Mutations of a minibinder against a bacterial dehydratase

Target, the 3-hydroxyacyl-[acyl-carrier-protein] dehydratase from Bacillota: MLDINAIKELLPHRFPFLLVDRVIEIESGKRAVAIKNITTNDYYSQQEYFNGEYVMPGALQVEAMAQVSAFVVMDLIEDKTQIPLFASIEKARFRKPALPGDQLRIEVILKRFKAKMGKFKATTYIGDEIASEAEITCMLVKMKQ

Starting binder, 63 residues: SNYNNPGYQFIAVLAAAEELGIISEEQRLRVLDILKSHGISAEDKDFIEKLFDVMEEVFKVLN

The site lay mainly on target strands, around L85 to E90, R112 to K119 and T137 to K142, and mixed nonpolar side chains with basic ones. The binder's first helix met the first stretch, its third helix ran along the second, and its C-terminal end reached the last. Every structure and effect reported here was computed by a predictive model, not measured. Each step mutated the running best binder and was compared with it.

1. E56->D was likely neutral for binding the target. Binder E56, in the third helix, only grazed target K114 and A115, and aspartate did the same. Keeping the charge on a shorter side chain apparently mattered little at so marginal a contact. The starting design remained the running best.

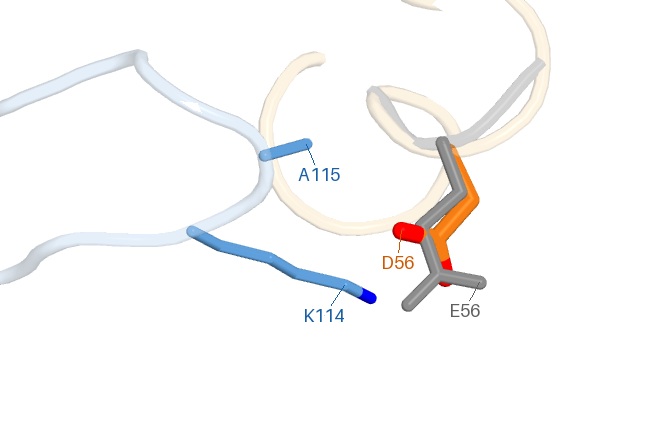
E56->D near target K114 and A115, with the old side chain in gray, the new one in orange and target residues in blue. Here and below, any dashes link polar atoms that lie close in one sampled model; a bond that most other predictions lack is treated as absent in the text.

2. Per the model, E49->P/F52->L probably impaired recognition severely. The variant could not be placed reliably on the target. In the third helix, E49 had formed salt bridges with target R112 and K119, while F52 had lain against R112 to K114 and M117 to K119. Proline removes the charge and strains a helix, and leucine lacks the broad aromatic face, so either could have been responsible.

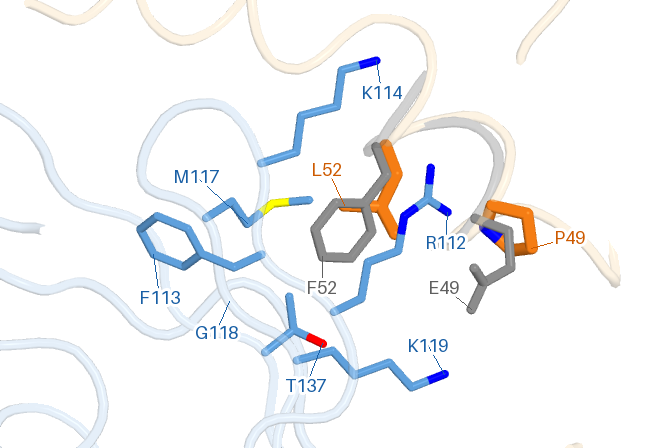
E49->P/F52->L, overlaid on the earlier pose, with target R112 to K114 and M117 to K119.

3. Predicted binding after Q27->M/L51->F moved downward. Q27, in the second helix, had scarcely reached target K144, whereas L51, in the third, had rested on target M117. A rigid ring might have crowded that methionine, but with two mutations and no trustworthy pose the cause stayed uncertain.

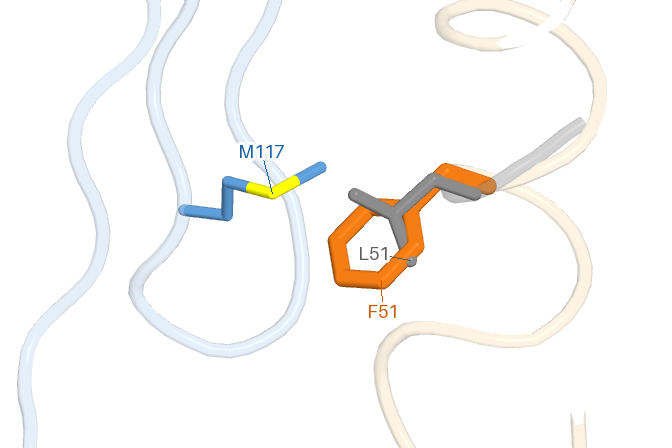
L51->F, overlaid on the earlier pose, beside target M117.

4. The computed outcome of F59->D was a gain in binding. The phenylalanine, late in the third helix, had leaned on the target loop residues A115 and K116. Aspartate kept both contacts and added a salt bridge to K116, suggesting that this basic loop suited an acid better than a ring. Binder L62 also gained a backbone hydrogen bond with target K142, although E49 lost its salt bridge to target R112. This variant became the running best.

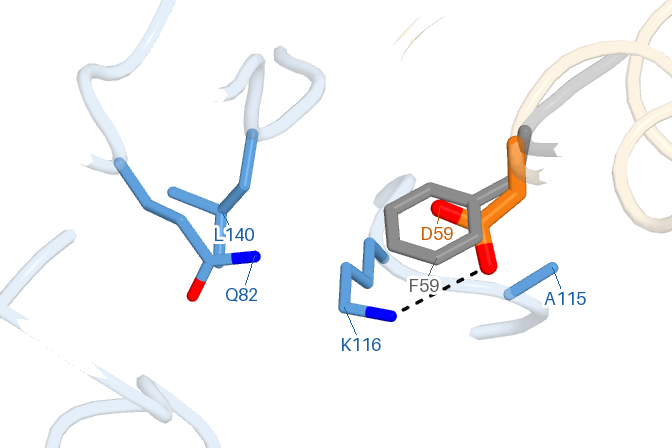
F59->D with target Q82, A115, K116 and L140.

5. With F52->T/E56->Y, modelled binding went down sharply. No dependable pose emerged. Threonine is small, branched and poorly suited to a helix, and it could hardly have covered the target surface between R112 and K119 as F52 had. Tyrosine also removed an acid that now lay against target K114, so the two effects could not be separated.

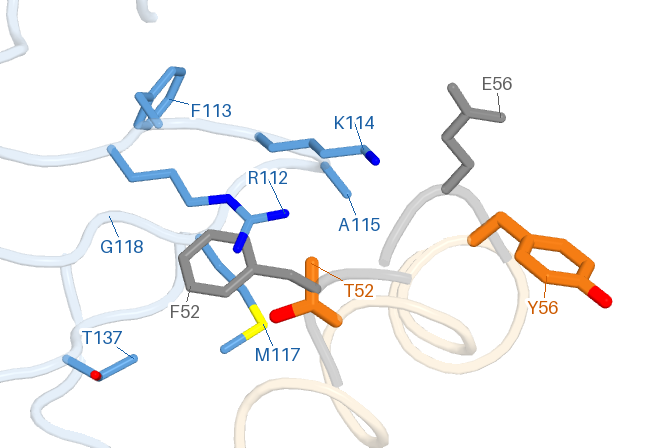
F52->T/E56->Y with target R112 to A115, M117, G118 and T137.

6. The modelled interface after G21->L/I48->Y was plausibly far less stable. G21 sat in a binder loop just within reach of target K144, and I48, in the third helix, fitted against target S88 and T137. Tyrosine may have been too large there, or leucine may have disturbed the loop. The model offered no convincing pose to distinguish these explanations.

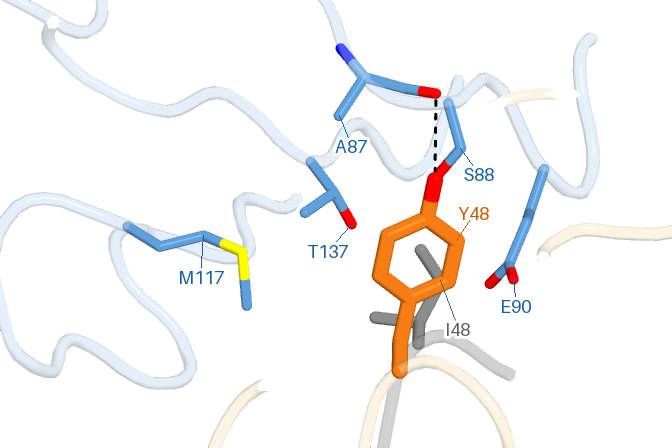
I48->Y with target A87, S88, E90, M117 and T137.

7. D59->I/L62->M was likely detrimental to binding. Isoleucine still touched target K116 but gave up the salt bridge and the contact with A115. Near the binder's C-terminus, methionine retained the contacts of L62 with target M139 and V141, without the backbone hydrogen bond to K142. Binder N63 lost a hydrogen bond to target Q82, while E49 regained its pairing with target R112. The result agreed with a preference for acid at position 59, without isolating it.

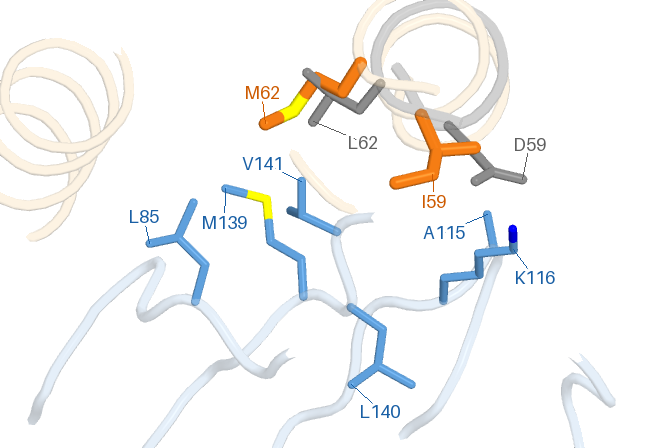
D59->I/L62->M with target L85, A115, K116 and M139 to V141.

8. Per the model, Q9->A/V13->I probably impaired recognition. In the first helix, Q9 had lain against target S88 and hydrogen-bonded to the backbone of I89, whereas alanine made no lasting contact. Isoleucine at 13 extended its reach from target F86 to L85 and A87, but binder F10 lost a backbone hydrogen bond with A87. The added contacts apparently did not make up for those lost.

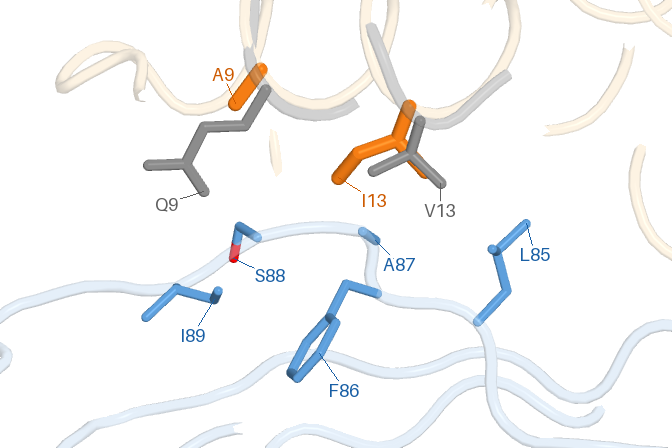
Q9->A/V13->I along target L85 to I89.

9. Predicted binding after Q27->Y/F52->N moved steeply downward, and the variant's placement was unreliable. Q27 had been peripheral, at the edge of target K144. The likelier cause was therefore the exchange of F52 for a small polar amide, a poor match for target M117 and the aliphatic stems of the nearby basic residues, although tyrosine could have contributed.

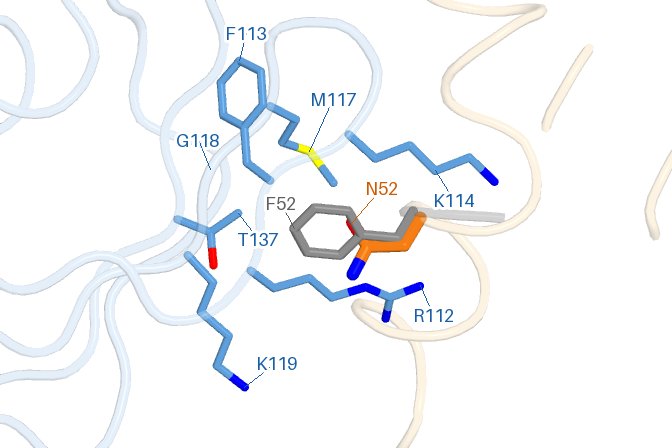
F52->N, overlaid on the earlier pose, with target R112 to K114, M117 to K119 and T137.

10. The computed outcome of M55->K/L62->I was a large loss of binding. Again the pose was uncertain. M55, in the third helix, had contacted target A115 and M117, so lysine would have brought positive charge close to target K114 and K116. Isoleucine, which branches nearer the backbone than leucine, might also have fitted poorly against target M139 and V141.

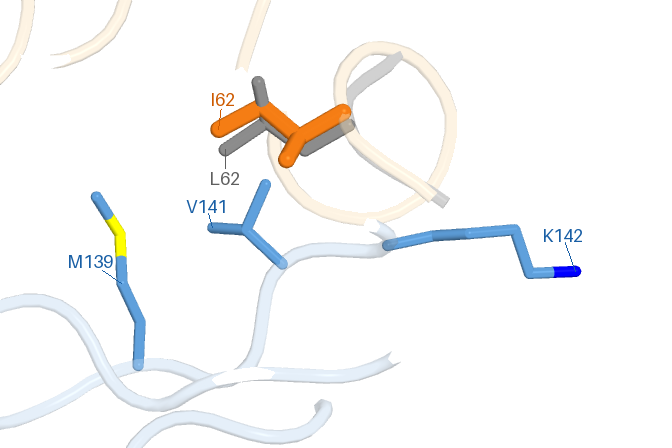
L62->I, overlaid on the earlier pose, with target M139, V141 and K142.

11. With F10->G, modelled binding went down. Glycine preserved the backbone hydrogen bond with target A87 but lost the ring's contacts with A87 and M139, and binder L62 also parted from M139. The phenylalanine presumably filled nonpolar space between the first helix and the target, and glycine may have loosened the helix as well.

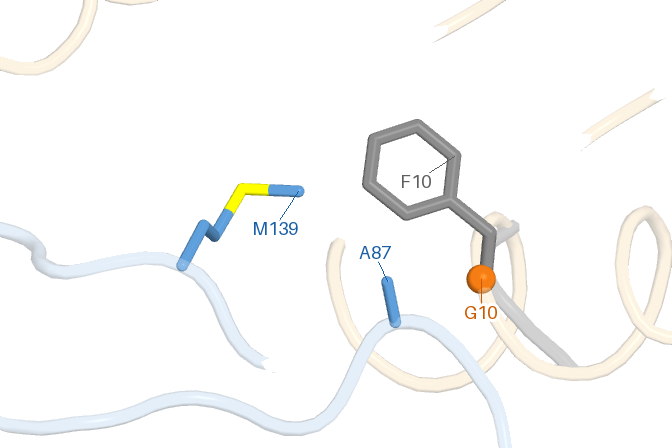
F10->G beside target A87 and M139.

12. The modelled interface after G21->A/I48->V was plausibly as stable as before. Alanine gave up the faint contact of G21 with target K144, and valine kept target T137 while releasing S88. Binder Q9 and F52 picked up contacts with target I89 and T137, respectively, while L62 lost its backbone hydrogen bond. These modest changes in size seemed tolerated, but the running best was unchanged.

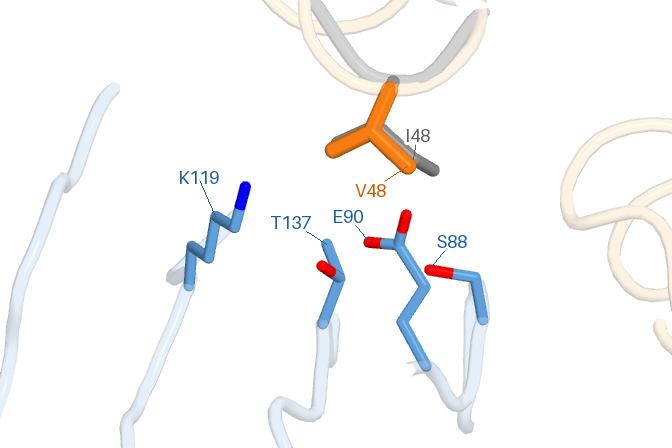
I48->V with target S88, E90, K119 and T137.

13. L51->M/E56->L was likely detrimental to binding. Methionine met target M117 much as leucine had. At position 56, leucine only brushed target K114 and A115, and binder L62 lost its backbone hydrogen bond with target K142. Since aspartate had been tolerated at 56 despite equally faint contacts, the missing negative charge was a reasonable suspect, though L51->M could not be excluded.

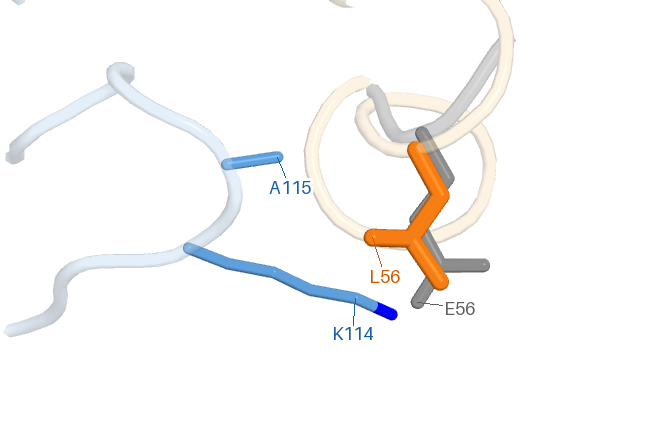
E56->L near target K114 and A115.

14. Per the model, Q9->M/M55->A probably enhanced recognition. Methionine at 9 traded the hydrogen bond to target I89 for contacts across F86, S88 and I89, consistent with a long nonpolar chain suiting this strand. Alanine at 55 kept target M117 and exchanged A115 for K114. Binder A17 reached target L85, I48 reached A87, and the salt bridge to target R112 passed from D53 to E49, while F10 and I22 lost backbone hydrogen bonds. Neither mutation could be credited alone, and both entered the running best.

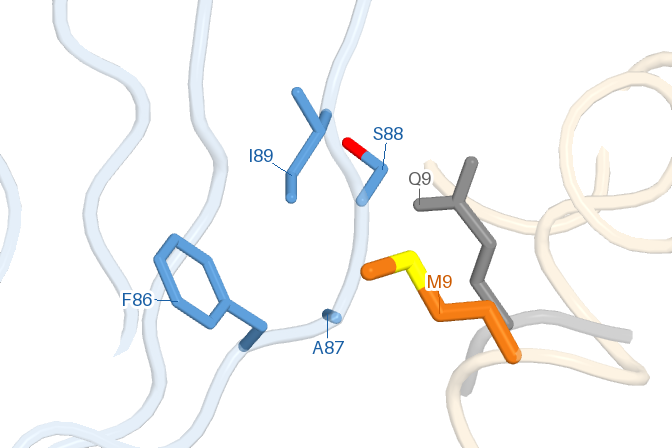
Q9->M along target F86 to I89.

15. Predicted binding after I23->Y/L51->M moved far downward. I23, in a binder loop, had just grazed target V141, and tyrosine merely added a glancing contact with L85. Position 51 stayed against target M117. These contacts did not explain so large a loss.

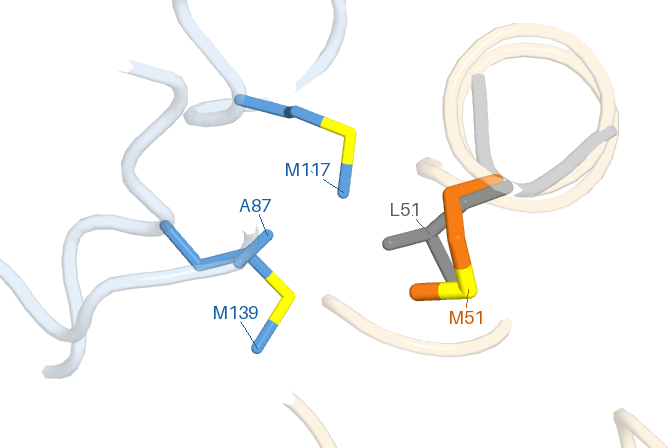
L51->M with target A87, M117 and M139.

16. The computed outcome of I48->L/L51->M was a loss of binding. Leucine at 48 touched the same target residues as isoleucine, namely A87, S88 and T137, and methionine again met M117, so the contacts gave no explanation. Every variant carrying L51->M had fared worse, which cast suspicion on the more flexible side chain, but it was never tested alone.

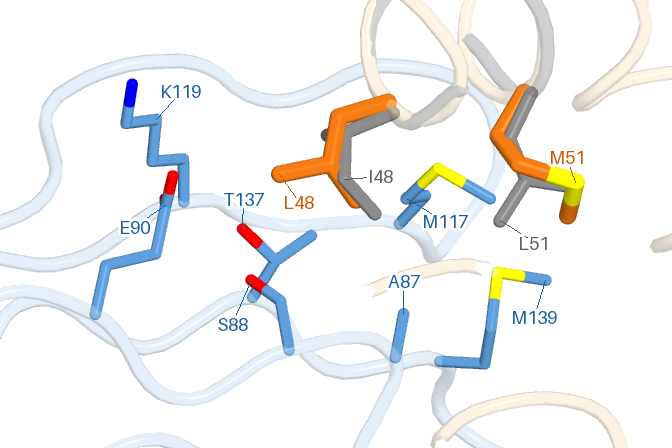
I48->L/L51->M with target A87, S88, M117, T137 and M139.

17. With N5->K/Y8->D, modelled binding went up greatly. Neither position, one in the N-terminal loop and the other early in the first helix, held a steady target contact before or after. Binder N63 gained a hydrogen bond to target K116 but no longer lay against K142, and F10 left target M139. These shifts hardly accounted for the gain. Aspartate near the start of a helix, possibly paired with the new lysine, may have steadied the binder itself. Both mutations were carried forward.

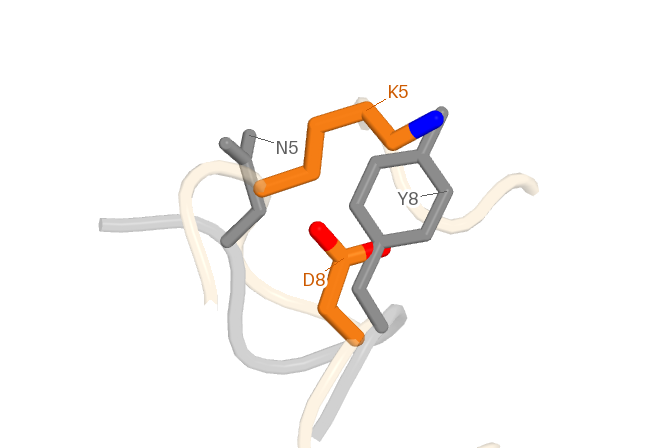
N5->K/Y8->D, with no target residue close enough to be drawn.

18. The modelled interface after F52->H was plausibly much less stable. Phenylalanine had contacted target R112, K114, M117, G118, K119 and T137, with a backbone hydrogen bond to K114. Histidine retained only R112 and M117, and binder N63 lost its hydrogen bond to target K116. This single mutation suggested that a ring was not enough, and that the size and nonpolar character of phenylalanine mattered.

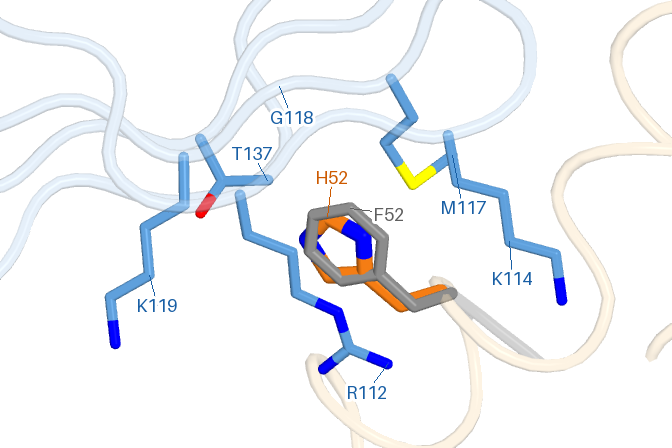
F52->H with target R112, K114, M117 to K119 and T137.

19. Q27->E/E56->P was likely highly detrimental to binding. The variant had no credible pose. Q27 had made only a passing contact with target K144, while E56 had lain against target K114 and A115. Proline both removed that acid and probably distorted the third helix, making it the likelier, though unproven, cause.

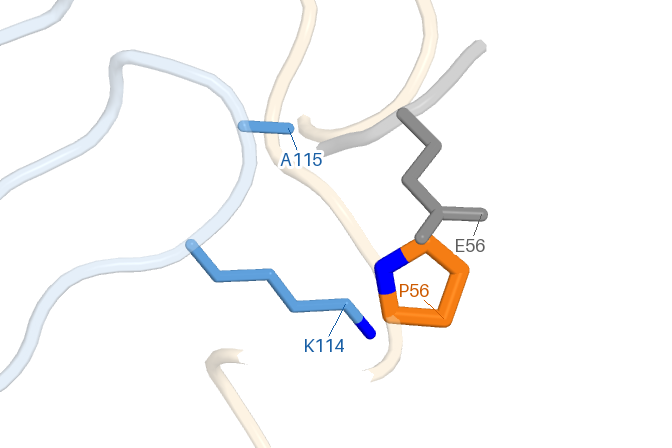
E56->P, overlaid on the earlier pose, near target K114 and A115.

The best design overall came from step 17 and carried N5->K/Y8->D/Q9->M/M55->A/F59->D. It was predicted to bind far better than the starting design, and its interface was modelled with confidence.

Final binder: SNYNKPGDMFIAVLAAAEELGIISEEQRLRVLDILKSHGISAEDKDFIEKLFDVAEEVDKVLN

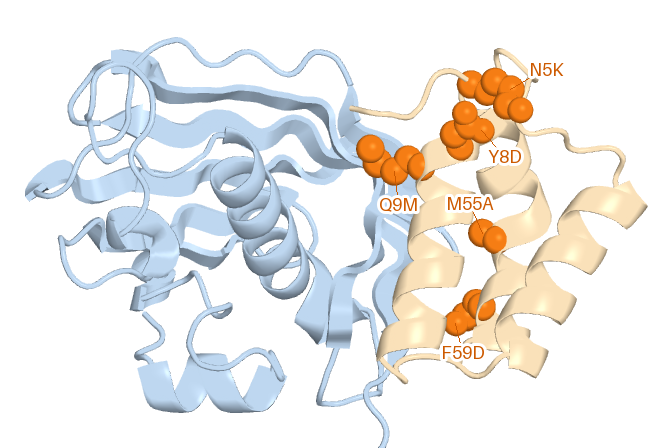
The final complex, with the target in pale blue, the binder in pale orange and side chains that differ from the start as orange spheres.

The predictions favored a largely nonpolar interface with acids along its basic edge. Binder F52, spread over target R112, K114, M117 to K119 and T137, was the clearest requirement, since every replacement accompanied a large predicted loss. Against target L85 to I89, the preferred set was M9, F10, V13 and A17, with the ring of F10 supported by a single mutation. Isoleucine or valine served at 48 beside target T137, leucine at 51 and alanine at 55 beside M117, and leucine at 62 beside V141, although the substitutions at these positions were all made in pairs.

Around the target's basic residues, the predictions favored aspartate over phenylalanine at 59 near K116, though the final model showed contact there without the earlier salt bridge. The best design also kept acids at 49 near R112 and 56 near K114, with N63 hydrogen-bonding to K116 and the backbone of L140 and K142. K5 and D8 were favored together, away from the target. The changes to avoid were smaller or polar residues at 52, glycine at 10 and, on the weaker evidence of paired mutations, proline in the third helix, lysine at 55, alanine at 9, methionine at 51 and bulkier residues at 21, 23, 48 or 51.